# Reshaping a minibinder against the protease Prp

The target, the ribosomal processing cysteine protease Prp from Bacillota: MITVSIQRRVRTGITGFSVAGHAGTAPKGRDIVCAGVSALTQAAVLGLEEHLGLVPQVTVREGFLSCRLGEPGKKADAAQAILEAMALGLEAMAEEYPDRIRVEEVLE

The starting binder, 75 residues long: SSSSSSSSEDRRIERLFEALYEAAEAWAENGGDDAAIFEKILEALLRIAKAFKDNPVGQELIRFIEWLMEEARES

Predicted complex (target, then binder):
């Protein structure tokens, strides 16, 4: 079971996200949900860091990833485009596989 | 602005390439059963990858994603 937490603020949009349970019991190469979550979250962090030059707070441990975006400044719209694209993919997976992945929204 | 590869950005895009390759292997080993969700994952990835369309390694990633979307649709 993968739990995705997406932190949102009304005027800002997505301010961060976390993923827990990524080290499921499914064999490597058999869990498209785990692999998809890994690809989507890595893409989002890549976009924020390399494309936008932002420095989010990223914590990586076994079965856990957390990303908190500070003040994006002039990059706010671009950061939201990246994070919302990530969220769309995660939410689509949660709709199709509610027993494997859950996306929770946290308002701040 | 540099259209030639930045080694740091290129390495990070290549790691995403590896993660996507693992997702494609997961899909193939699952017999292609989850084509609809795989396609949705790929559509989301494509939107993010287009941020790197001016990087040659990013262009390769975009082409790979588009190729996978075609494979998923034809399955």
């Amino acid at each position: 079971m993968i739990t995705v937490s997406i932190q949102r603020r009304v005027r800002t949009g997505i301010t961060g996200f976390s993923v827990a349970g990524h080290a499921g019991t499914a064999p490597k190469g058999r869990d498209i949900v785990c692999a998809g979550v890994s690809a989507l979250t890595q893409a989002a962090v890549l976009g924020l860091e390399e494309h936008l030059g932002l420095v989010p707070q990223v914590t990586v441990r076994e079965g856990f990833l957390s990303c908190r975006l500070g003040e994006p400044g002039k990059k706010a719209d671009a950061a939201q485009a990246i994070l919302e694209a990530m969220a769309l993919g995660l939410e689509a997976m949660a709709e199709e596989y509610p027993d494997r992945i859950r996306v929770e929204e946290v308002l701040e | 602005s540099s259209s030639s590869s930045s080694s740091s950005e290129d390495r990070r895009i290549e790691r995403l390439f590896e993660a996507l390759y693992e997702a494609a292997e997961a899909w193939a080993e699952n017999g292609g059963d989850d084509a609809a969700i795989f396609e949705k994952i790929l559509e989301a990835l494509l939107r993010i990858a287009k941020a790197f369309k001016d990087n040659p390694v990013g262009q390769e990633l975009i082409r790979f994603i588009e190729w996978l979307m075609e494979e998923a649709r034809e399955s």

The binder's first two helices lie across a largely helical target surface. Its nonpolar floor includes target A39, L40 and A43, with L46, E49, E50 and H51 at one end and I32, M93 and Y97 at the other. All structures and binding effects here are model predictions, untested by experiment.

Each variant is built on the template, the best design so far, and compared with it. Mutated positions belong to the binder, and the residues they touch belong to the target.

## The two contact helices

The first variant changes L to M at position 16, W to D at 27, F to Y at 38 and K to P at 40. L16 rests on target A39 and A43, W27 and F38 on I32, and K40 on A92. The predicted outcome is a large loss, with no reliable docking. Proline may disrupt helix 2, and aspartate removes nonpolar cover, but the effects cannot be separated.

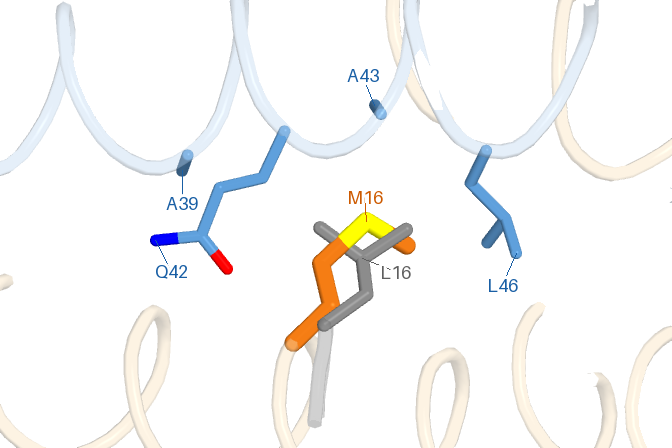
L to M at 16 near target A39, Q42, A43 and L46, with the old side chain gray, the new orange and the target blue. Here and below, any dashes link polar atoms that lie close in one sampled model; only those that persist from model to model count as bonds in the text.

Next come S to M at position 8, E to R at 9, L to K at 45 and F to L at 52. S8 grazes target E50, E9 presses against it despite their like charges, L45 covers A39 and L40, and F52 spans L46, G47, E50 and H51. Computationally, this variant binds far less favorably and finds no clear placement. Lysine on the nonpolar floor is one suspect.

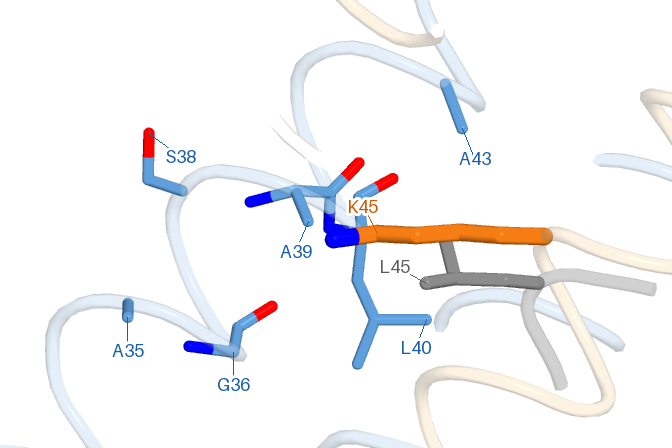
L to K at 45, overlaid on the template's pose near target A39, L40 and A43.

## The edge around target E50 and H51

R to K at position 12 alters a residue that lies against target L46 and E50 and forms salt bridges with E49 and E50. The mutation appears in the model to enhance binding, and the variant becomes the template. Lysine keeps the positive charge and the same partners, so the contacts leave the gain unexplained.

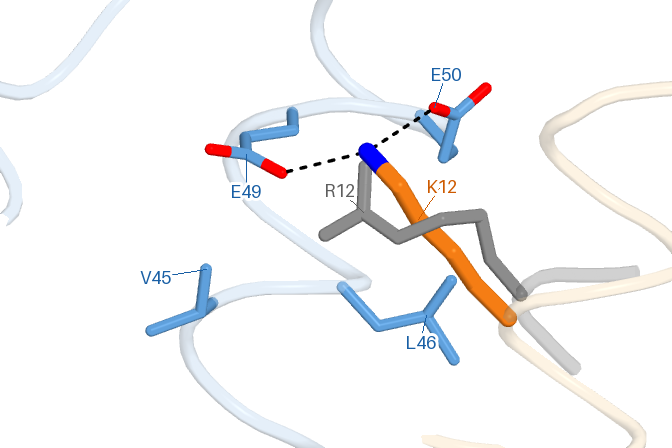
R to K at 12 beside target L46, E49 and E50.

F to I at position 52 removes the ring lying across target L46, G47, E50 and H51. This form is predicted to perform worse than the template. I52 reaches only H51, and lost coverage may be the cost, although contacts also shift elsewhere.

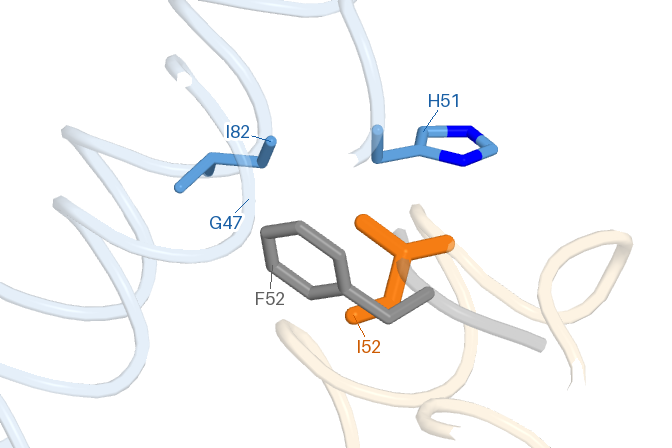
F to I at 52 near target G47, H51 and I82.

Another variant combines E to Q at position 9, A to L at 44, L to E at 45 and A to G at 51. E9 meets target E50, A44 skims L40, A85 and G89, L45 covers A39 and L40, and A51 touches H51. Modeled binding deteriorates sharply. Q9 hydrogen bonds to E50 and L44 packs against L40 and A85, but E45 brings charge onto the floor. Even with its hydrogen bond to the L40 backbone, burying it is probably costly.

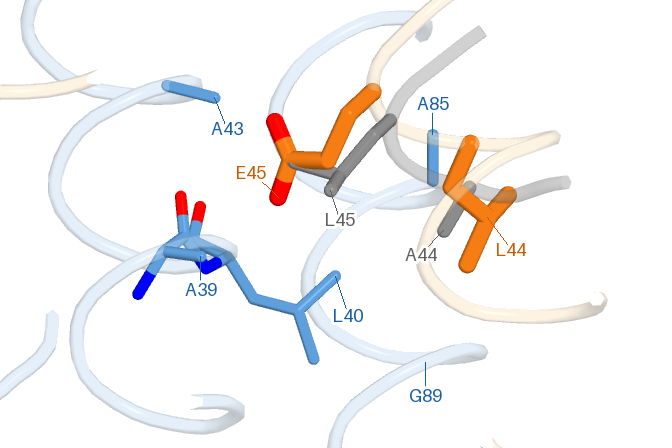
L to E at 45 and A to L at 44 near target A39, L40 and A85.

The next mutations are E to P at position 22, A to S at 26, E to P at 29 and A to G at 51. E22 and E29 brush target A35 and G29 respectively, A26 meets R30 and I32, and A51 touches H51. Predicted binding weakens greatly, and no dependable complex emerges. Proline and glycine both tend to destabilize helices, which may be responsible.

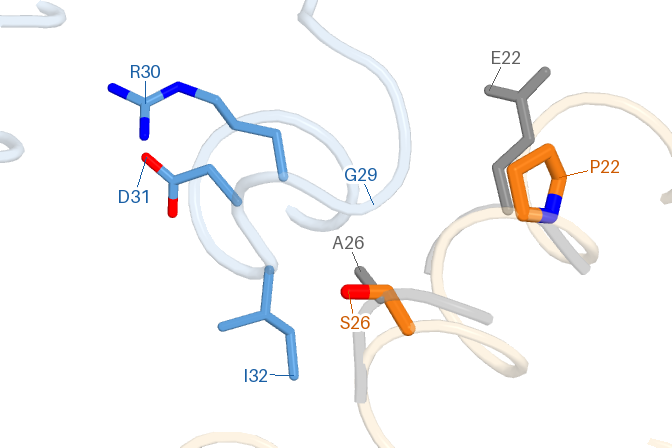
A to S at 26 and E to P at 22, overlaid on the template's pose near target G29 through I32.

Now consider K to R at position 12, L to I at 16, A to T at 44 and N to I at 55. K12 pairs with target E49 and E50, L16 rests on A39 and A43, A44 skims L40, A85 and G89, and N55 has no steady partner. The computed result is a gain, and this becomes the template. R12 keeps the E49 salt bridge and hydrogen bonds to Q42. I16 meets Q42, A43 and L46, T44 meets L40 and G89, and I55 reaches E50 and H51. Broader packing plausibly helps, though no single mutation can be credited.

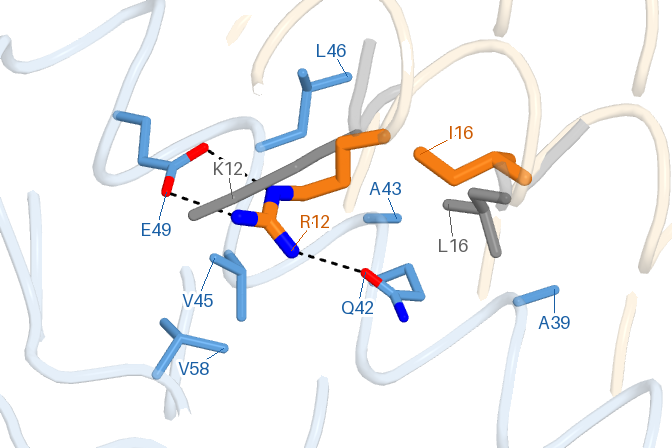
K to R at 12 and L to I at 16 near target Q42, A43, L46 and E49.

## The patch around target M93 and Y97

The following variant carries E to R at position 9, R to L at 15, I to Y at 37 and F to V at 52. E9 adjoins target E50, R15 grazes Q42, I37 nestles among I32, V33, M93 and Y97, and F52 covers L46, G47 and H51. In the model it binds far less favorably, with its placement unresolved. Tyrosine may be too bulky for the space I37 fills.

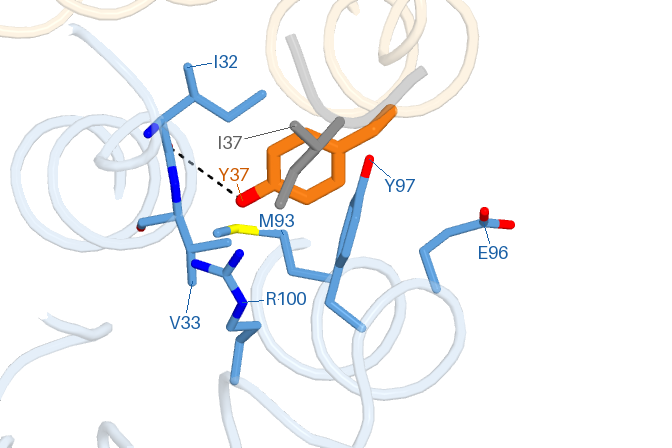
I to Y at 37 among target I32, V33, M93 and Y97.

D to E at position 34 lengthens a residue that touches target I32 and forms a salt bridge with R100. Modeled binding appears essentially unaffected, so the template stays. Glutamate keeps both interactions, suggesting that either length serves.

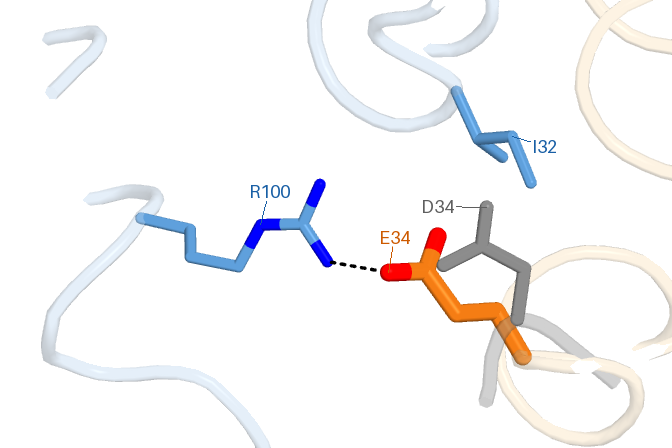
D to E at 34 beside target I32 and R100.

K to I at position 40 replaces a lysine lying against target M93. This form is predicted to outperform the template and takes its place. I40 packs against A92 and E96, while binder D34 regains a hydrogen bond to target Y97. A compact nonpolar side chain probably suits this surface better than a flexible, charged one.

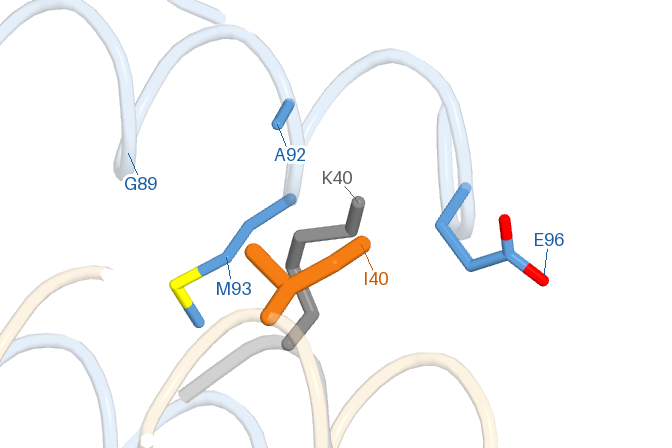
K to I at 40 near target G89, A92, M93 and E96.

Next are E to P at position 9, D to K at 33, I to V at 37 and I to K at 48. E9 adjoins target E50, D33 shares a backbone hydrogen bond with Y97, I37 contacts I32, M93, E96 and Y97, and I48 sits among L40, A43, A85 and M86. Predicted binding deteriorates severely, without a trustworthy pose. A charge in the nonpolar pocket around binder position 48 is a likely contributor.

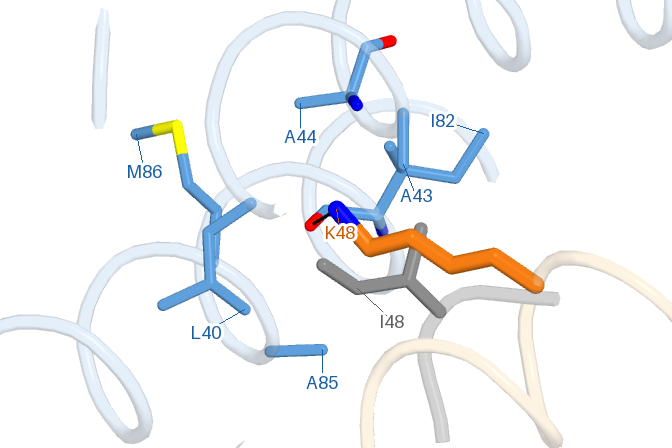
I to K at 48 among target L40, A43, A85 and M86.

Another set pairs E to Q at position 9 and A to R at 23 with E to M at 29 and I to V at 37. E9 adjoins target E50, A23 skims I32 and A35, E29 forms a salt bridge with R30, and I37 fills the M93 and Y97 patch. Computed binding weakens greatly, and docking is uncertain. Arginine may crowd the target, while methionine forfeits the salt bridge.

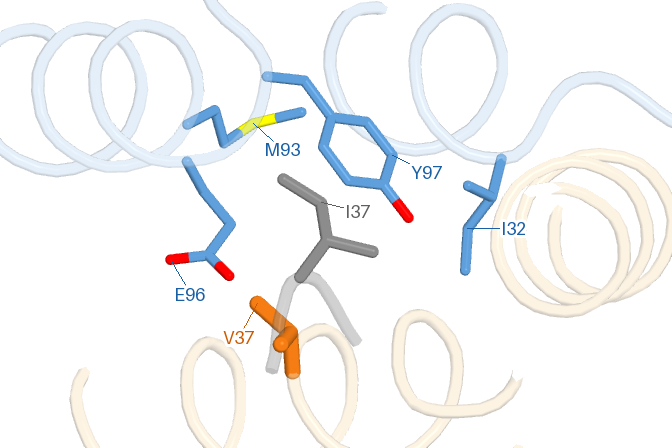
I to V at 37, overlaid on the template's pose near target I32, M93, E96 and Y97.

## The central floor and its rims

L to K at position 45, on its own, replaces the leucine covering target A39 and L40. The predicted outcome is a large loss, with no credible docking. This mutation alone is enough, probably because the floor offers a buried charge no partner.

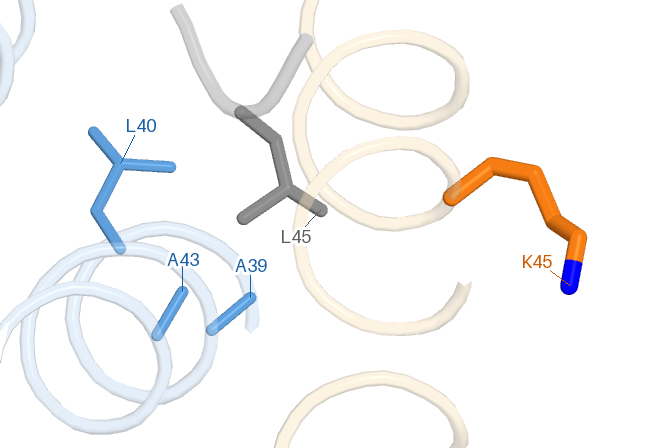
L to K at 45, overlaid on the template's pose near target A39, L40 and A43.

Then come R to I at position 15, E to R at 25, N to S at 30 and F to I at 52. R15 grazes target Q42, E25 and N30 lack steady partners, and F52 covers L46, G47 and H51. Computationally, this variant binds more favorably and becomes the template. I15 packs against Q42, R25 brushes K28 and G29, S30 stays clear, and I52 touches only H51. Since I52 alone lowered predicted binding earlier, its companions or the changed background may compensate.

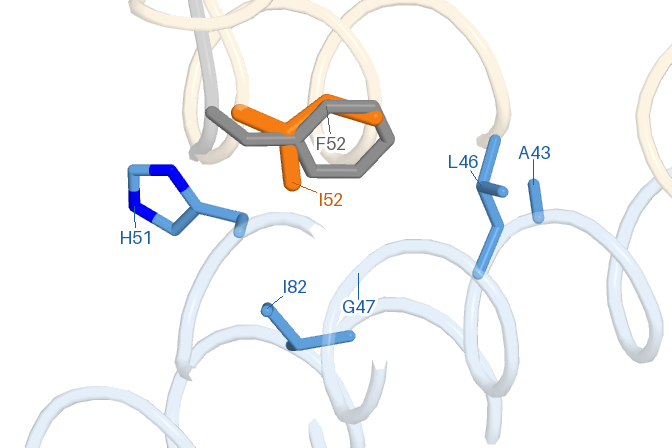
F to I at 52 near target L46, G47 and H51.

A to P at position 23 alters a residue that skims target I32 and A35. In the model, it appears to impair binding severely. P23 touches G29, R30, I32 and A35, yet other helix 1 contacts with A39, I32 and L46 vanish. Proline lacks the backbone hydrogen a helix needs and probably distorts this one.

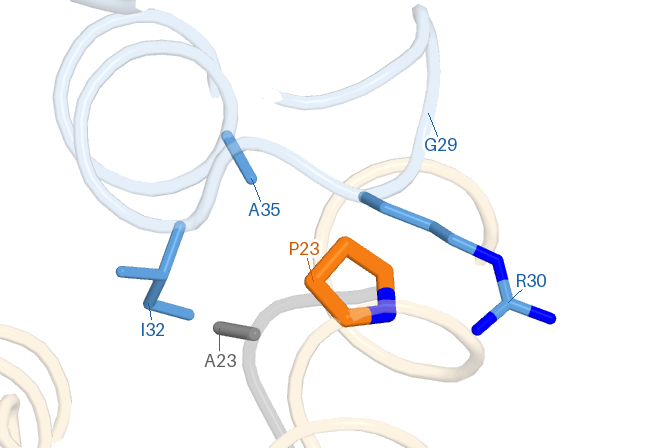
A to P at 23 near target G29, R30, I32 and A35.

A further variant has I to V at position 52, D to S at 54, E to P at 60 and E to R at 70. I52 and D54 touch target H51, while E60 and E70 have no steady partners. It is predicted to perform far worse. V52 reaches G47, H51 and I82, and S54 hydrogen bonds to H51, but binder V57 leaves target L46. Proline may unsettle helix 3.

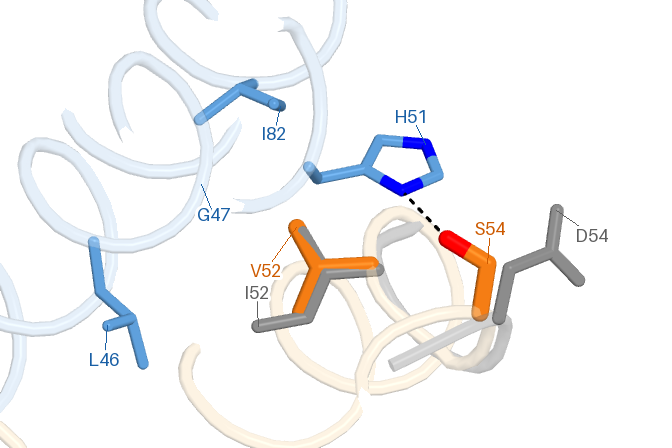
I to V at 52 and D to S at 54 near target L46, G47, H51 and I82.

Next are E to R at position 22, D to T at 33, L to M at 45 and I to M at 55. E22 brushes target K28, G29 and A35, D33 grazes Y97, L45 covers A39 and L40, and I55 meets E50 and H51. Modeled binding deteriorates sharply, leaving no convincing arrangement. R22 might repel K28, or the flexible methionines might fit less snugly.

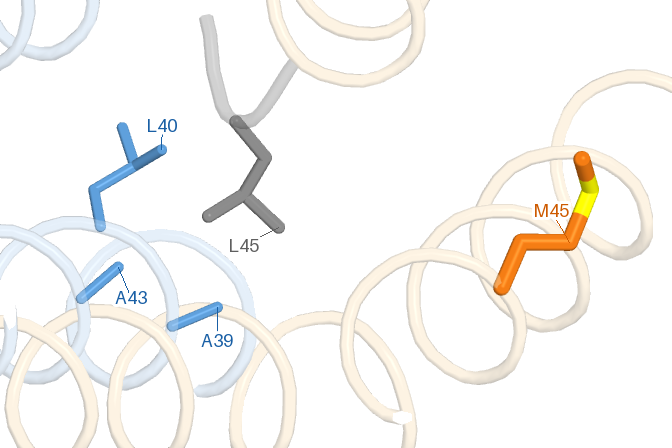
L to M at 45, overlaid on the template's pose near target A39, L40 and A43.

Another combination is I to S at position 16, A to I at 23, D to E at 33 and L to M at 45. I16 packs against target Q42, A43 and L46, A23 skims I32 and A35, D33 grazes Y97, and L45 covers A39 and L40. Predicted binding weakens greatly. I23 and M45 extend their contacts, but E33 loses touch and S16 hardly reaches its partners. Serine plausibly leaves a gap in the interface.

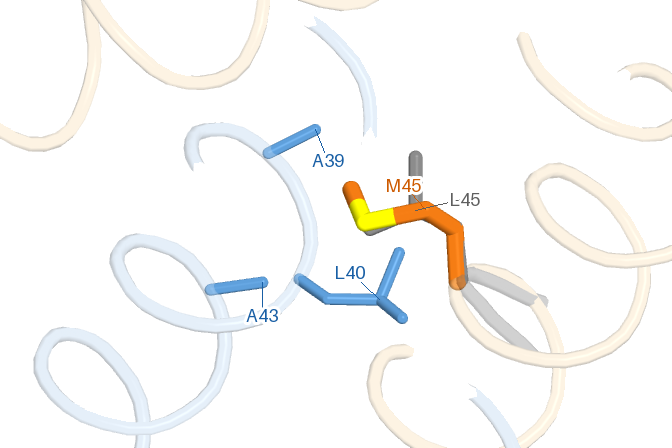
L to M at 45 near target A39, L40 and A43.

## What Prp wants from a binder

The best design, predicted to bind far better than the start: SSSSSSSSEDRRIEIIFEALYEAARAWAESGGDDAAIFEIILETLLRIAKAIKDIPVGQELIRFIEWLMEEARES

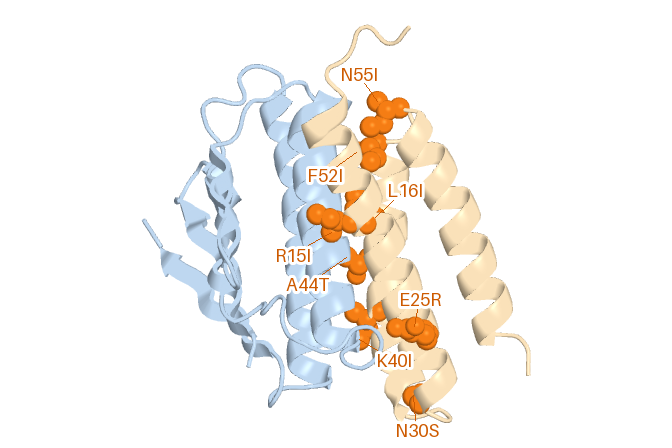
The final complex, with the target pale blue, the binder pale orange and side chains that differ from the start as orange spheres.

The predictions favor aliphatic side chains along the center: binder I16, L45 and I48 over target A39, L40, A43 and L46, and binder I37, I40 and I41 around target G36, A92, M93 and Y97. Single mutations support nonpolar residues at binder positions 40 and 45, whereas I15, I16, T44 and I55 arrive only in groups. At binder position 52, phenylalanine beats isoleucine in the only direct comparison, although the best design carries isoleucine.

At the edges, the modeled interface suits a positive residue at binder position 12, facing target E49, and accepts either acid at 34. The predictions argue against charge on the nonpolar floor and against proline within helices, and more tentatively for keeping alanine at binder position 23. Extra contacts at a mutated position do not by themselves mean better predicted binding.